# Side-chain replacements in a minibinder against DsrE

The target was the bacterial sulfur reduction protein DsrE.

Target sequence: MAKKIAVLVTDRQGEALRMSVGLILLDDAVDVFVLGRKMEETEKNLLNFETMKEMDMNVYTNARENAEMKYLSTDEIAEKLAEYDHVLPY

Starting binder sequence: SNPAEIARKLKEFEKKAREGIREAEEKIRELKEIGASEEDLEMLRKATEKFSAFLKKLPHDDPEKKSKLAEGLFDFLMEKIEKVRKKAQ

None of these binders was made or assayed, and all structures and binding outcomes are computed predictions.

## Step 1: A47L/L73V

The A47L/L73V variant, modelled with the target, seemed a much weaker binder than the starting design. Binder A47, on helix 2, had rested against target L25, and binder L73, on helix 3, against target V21, L25 and M55. The variant could not be placed reliably, perhaps because it crowded one hydrophobic site or underfilled the other. The starting design remained the reference, the design to build on and compare against.

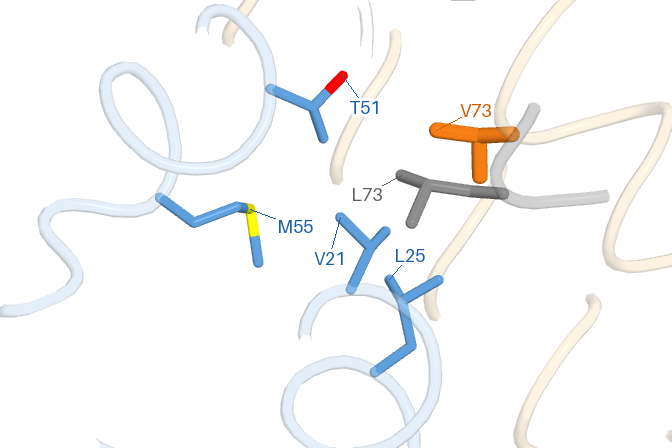
L73V beside target V21, L25, T51 and M55, with the old side chain gray, the new one orange and target residues blue. Each close-up shows one of several predicted models, with close polar atoms joined by dashes; some don't hold up in repeat predictions, and the text doesn't count them.

## Step 2: F54V/L69I

The prediction was that F54V/L69I greatly strengthened binding. Binder V54 kept target M55 but gave up I24 and L25, while binder I69 kept target T51 but released L47. Binder K50 and K68 picked up target I24 and L47, respectively. The more compact side chains may have let their neighbors settle closer, though neither replacement could be credited alone. This variant became the reference.

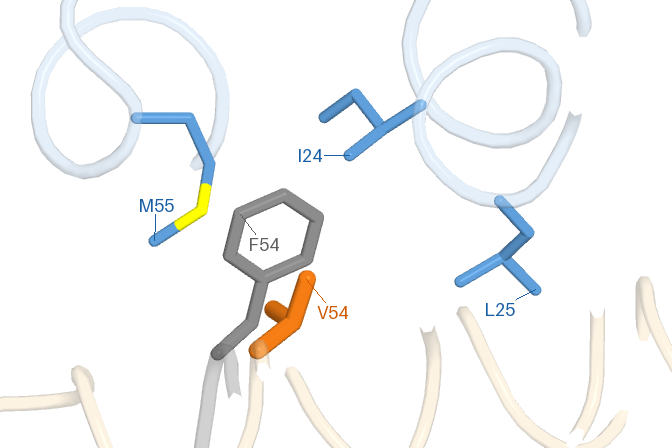
F54V with target I24, L25 and M55.

## Step 3: K68N/I69V

The modelled interaction of K68N/I69V lost strength against the reference. Binder N68 still met target L47, and binder V69 touched target E54 as well as T51, but binder K50 slipped off target I24. The shorter side chains may have buried less nonpolar surface. Neither was kept.

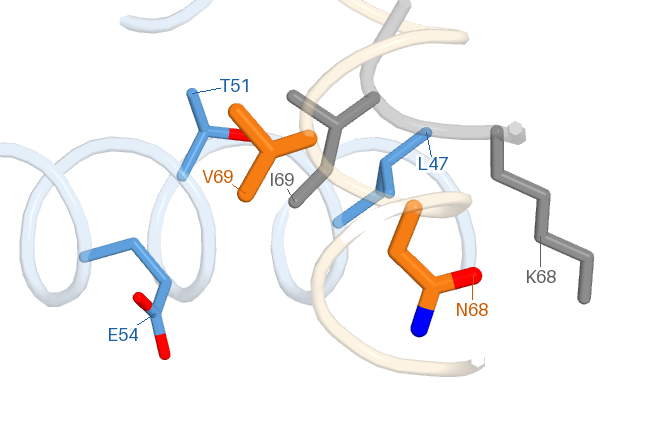
K68N and I69V with target L47, T51 and E54.

## Step 4: K68R/K80H

Relative to the reference, K68R/K80H weakened the predicted interaction. Binder R68 lay against target L47 as lysine had, and binder position 80 still only grazed target L26. These contacts did not explain the decline, and the reference stood.

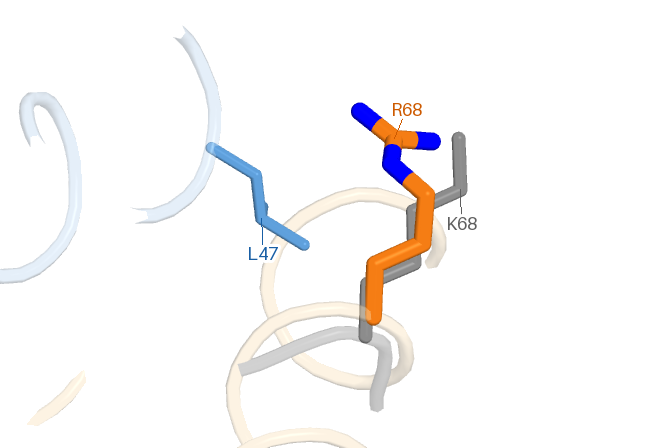
K68R beside target L47.

## Step 5: F51R/K80Q

In the modelled complex, F51R/K80Q appeared to be a stronger binder. Binder R51 leaned on target L25, which phenylalanine had only brushed, plausibly using arginine's nonpolar stem. Binder Q80 remained marginal to target L26. Binder K57, L58 and K65 gained contacts with target M55, E54 and L47, respectively, while binder I69 left target T51. This broad adjustment may have mattered more than either local contact. Both replacements entered the reference.

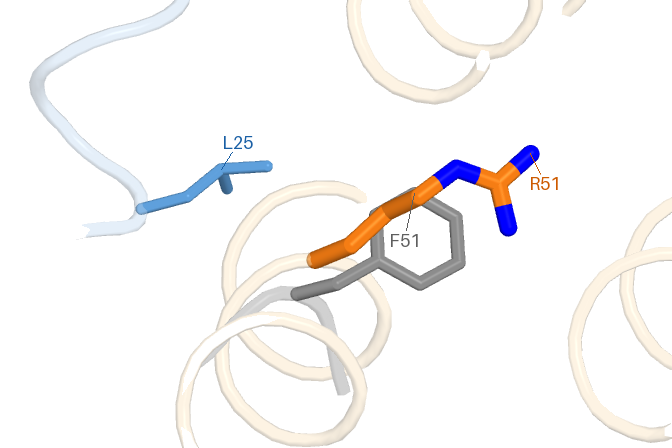
F51R beside target L25.

## Step 6: K68E/F76L

K68E/F76L was predicted to weaken binding sharply. In the current reference, binder K68 formed a salt bridge with target E43, which a negatively charged glutamate could not maintain. Binder F76 had covered target M19, G22, L23 and L26, whereas leucine met target R18, V21 and G22. Glycine leaves a shallow hollow on a helix, which may suit a flat ring. Other contacts were both gained and lost, and the pair was dropped.

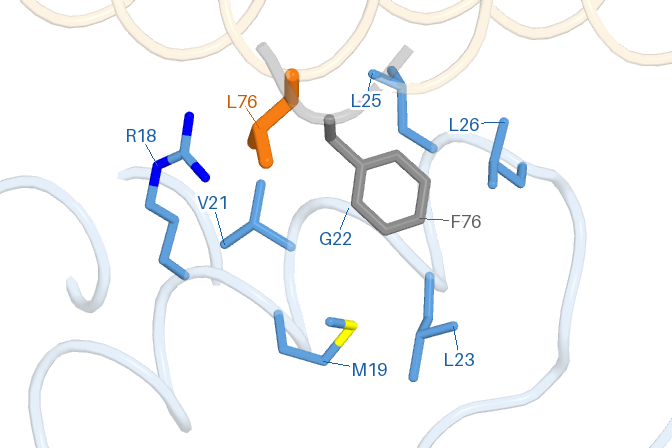
F76L among target R18, M19, V21, G22, L23 and L26.

## Step 7: K57L/I69W

The computed interaction of K57L/I69W fell far below that of the reference. Binder K57 had lain along target M55, which leucine scarcely reached. Binder W69 traded isoleucine's contact with target L47 for packing and a hydrogen bond at target T51. A new hydrogen bond need not improve a design, and the indole may have been too bulky here. The reference was unchanged.

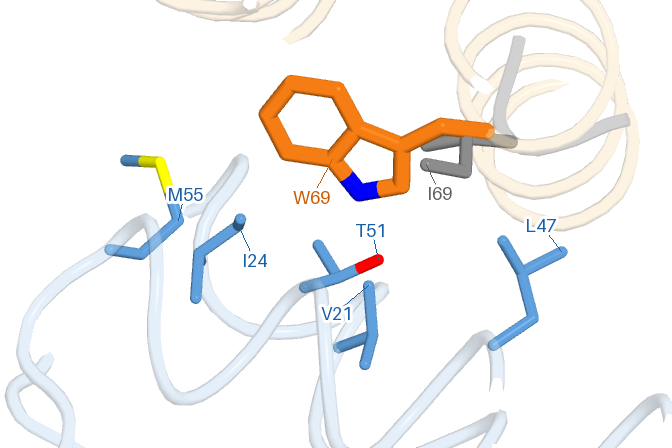
I69W with target V21, I24, L47, T51 and M55.

## Step 8: F76L/E79Q

Compared with the reference, F76L/E79Q made the predicted interaction much weaker. Binder L76 touched target R18 and V21 instead of the patch under the ring. Binder Q79 reduced the salt bridge with target R18 to a hydrogen bond, giving up the attraction between charges. Binder R51, K57 and K65 also lost hydrophobic contacts. Neither replacement was retained.

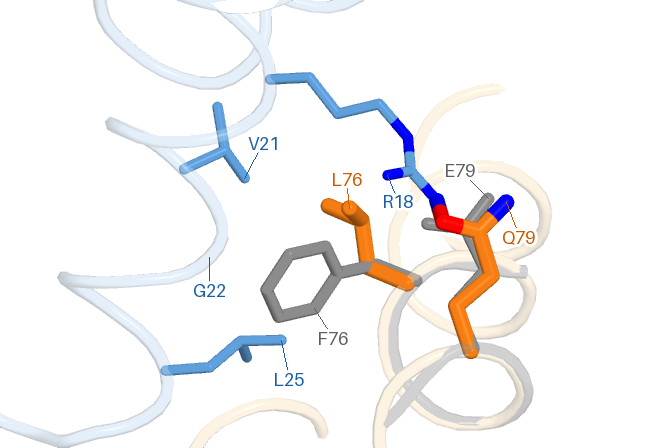
F76L and E79Q near target R18, V21, G22 and L25, with the old binder overlaid on the new pose.

## Step 9: I69E/F76M

Modelled with the target, I69E/F76M looked a far weaker binder. No dependable arrangement emerged, so its contacts were unknown. Binder I69 had touched target L47, where burying a charge would probably be costly, and flexible methionine lacked the flat face of binder F76. The variant was set aside.

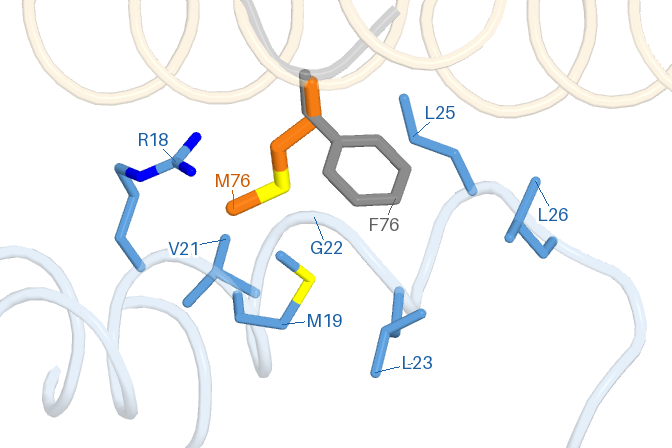
F76M near target M19, G22, L23 and L26, with the variant superimposed on the earlier design's pose.

## Step 10: K57V/E79K

The calculations suggested that K57V/E79K weakened binding. Binder V57 lost target M55 and found no lasting partner, presumably for lack of reach. Binder K79 put a positive charge beside target R18, turning a salt bridge into likely repulsion. The reference stayed.

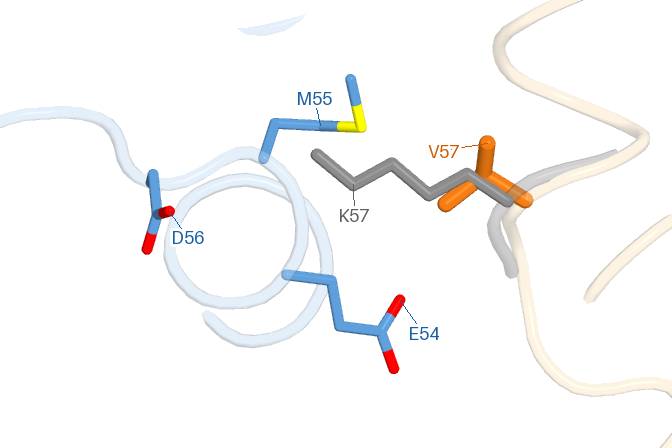
K57V with target E54, M55 and D56.

## Step 11: A47R/K68R

The predicted interaction of A47R/K68R lost much strength against the reference. Binder A47 had fitted against target L25, and binder K68 had met target E43 and L47, but the variant's placement was too uncertain to read. K68R had accompanied a milder loss in step 4, hinting, without proof, that position 47 accommodated arginine poorly. Both were discarded.

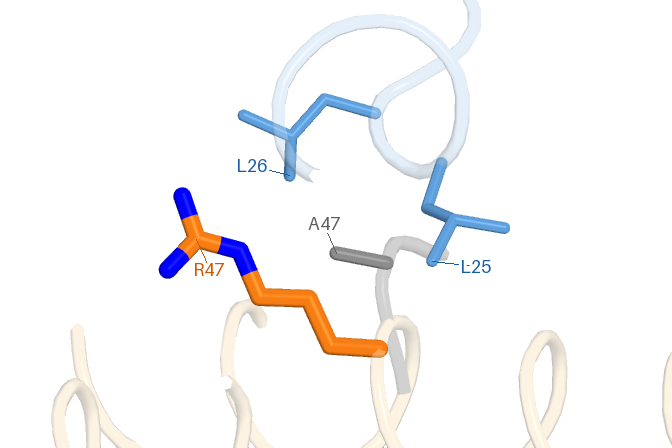
A47R beside target L25 and L26.

## Step 12: K68V/F76I

Against the reference, K68V/F76I made the computed interaction far weaker. Binder V68 retained target L47 but could not form the salt bridge to target E43. Binder I76 shifted to target R18, V21 and L25, while binder R51, K57 and P59 lost contacts. Hydrophobicity alone seemed insufficient at position 76, although the lost salt bridge clouded that reading. The reference held.

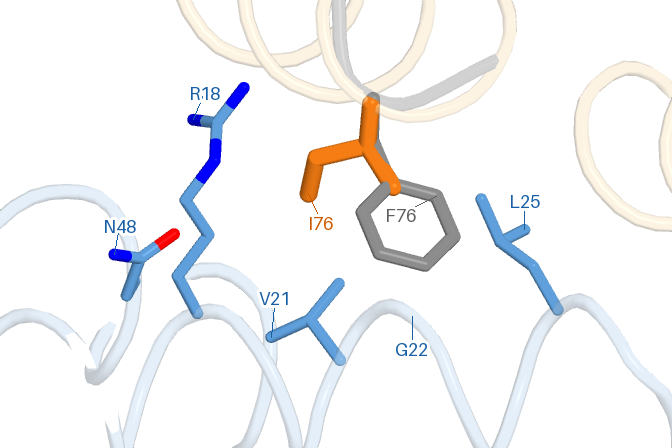
F76I near target R18, V21, G22 and L25, with the old binder overlaid on the new pose.

## Step 13: A47Q/K57Y

The A47Q/K57Y variant appeared a much weaker binder when modelled. Binder A47 and K57 had contacted target L25 and M55, respectively, and no trustworthy complex emerged after their replacement. A larger, polar glutamine may have fitted badly against leucine, but the tyrosine could also have contributed. Neither went forward.

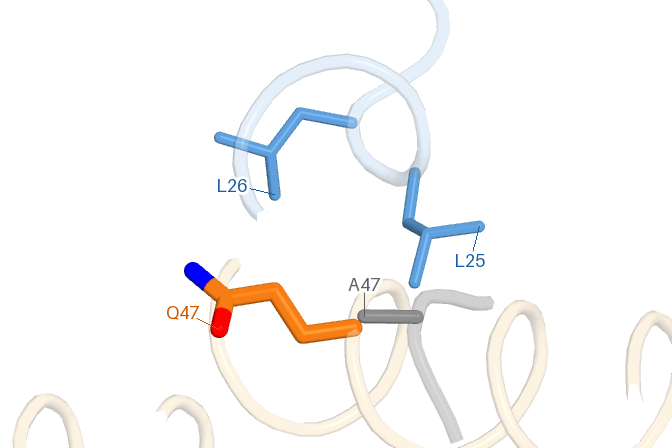
A47Q beside target L25 and L26.

## Step 14: R51F/K66L

R51F/K66L was predicted to strengthen binding. The restored binder F51 rested on target L25, as arginine had, and binder position 66 had no persistent target contact before or after. Binder L58 moved from target E54 to the more hydrophobic M55, while binder M43 left target L26. Since designs had improved with position 51 changing in either direction, the accompanying replacements may have acted indirectly. This became the reference.

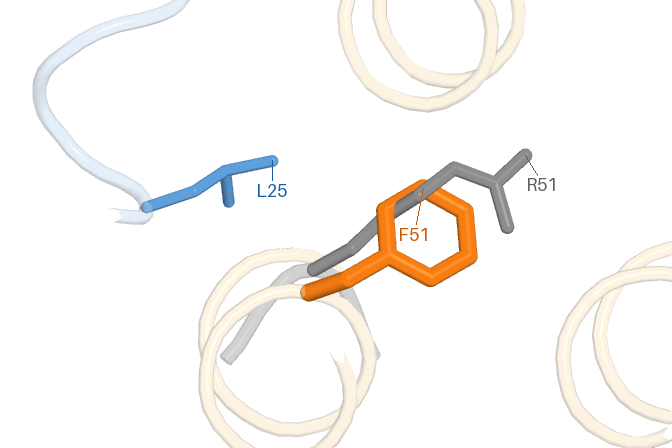
R51F beside target L25.

## Step 15: K50L/V54W

The modelled interaction of K50L/V54W was weaker than that of the reference. Binder L50 kept target L25 but exchanged I24 for D27, an acidic partner ill suited to leucine. Binder W54 reached target I24 as well as M55. Despite gains elsewhere, including a salt bridge from binder K65 to target E54, binder F51 lost target L25, and binder K57 and L58 lost target M55. Tryptophan may have displaced these neighbors. The pair was dropped.

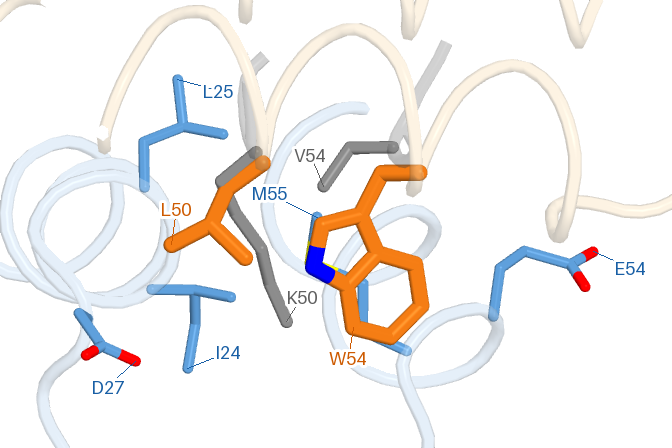
K50L and V54W with target I24, L25, D27, E54 and M55.

## Step 16: A47M/K65F

Relative to the reference, A47M/K65F reduced predicted binding. Binder M47 reached target L25 and L26, so a longer, flexible side chain could be accommodated, although binder F76 lost target L26. Binder F65 still lay against target L47 and E50 but forfeited the salt bridge to the latter. Either loss could have mattered, and neither replacement was kept.

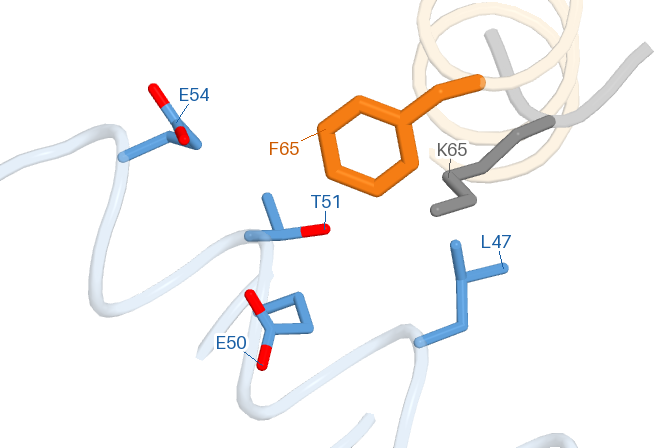
K65F with target L47, E50, T51 and E54.

## The overall best design

The step 14 design, carrying F54V/K66L/L69I/K80Q, ranked best. It had a confidently modelled interface and far stronger predicted binding than the start.

Final binder sequence: SNPAEIARKLKEFEKKAREGIREAEEKIRELKEIGASEEDLEMLRKATEKFSAVLKKLPHDDPEKLSKIAEGLFDFLMEQIEKVRKKAQ

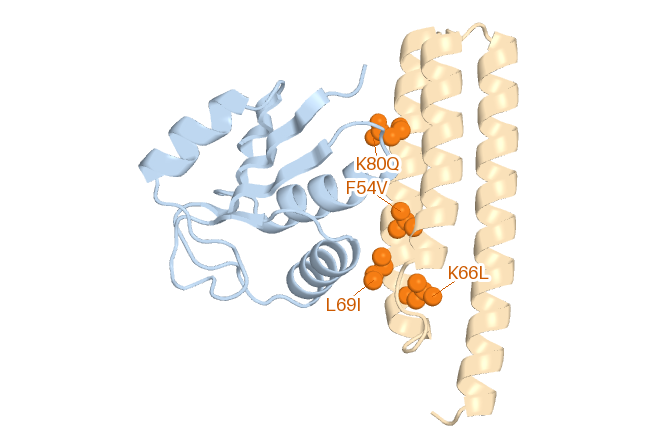
The final complex, with the target pale blue, the binder pale orange and side chains differing from the start as orange spheres.

## What the predictions favored

Because replacements came in pairs, these preferences are inferences. The predictions favored a hydrophobic center: aromatic binder F76 over target M19, G22, L23 and L26, binder L73 against target V21 and L25, and compact binder V54 and I69 on target M55 and L47, respectively. Target L25 suited a small binder A47 alongside F51, while the binder's loop residues L58 and P59 covered target M55 and E54.

Around that center, they favored the long stems of binder K50, on target I24 and L25, and binder K57, on target M55. Complementary charges paired binder K65, K68 and E79 with target E50, E43 and R18, respectively. The changes to avoid were removing the binder's ring at 76, enlarging 47, placing tryptophan at 54 or 69, and neutralizing or reversing those salt-bridging charges.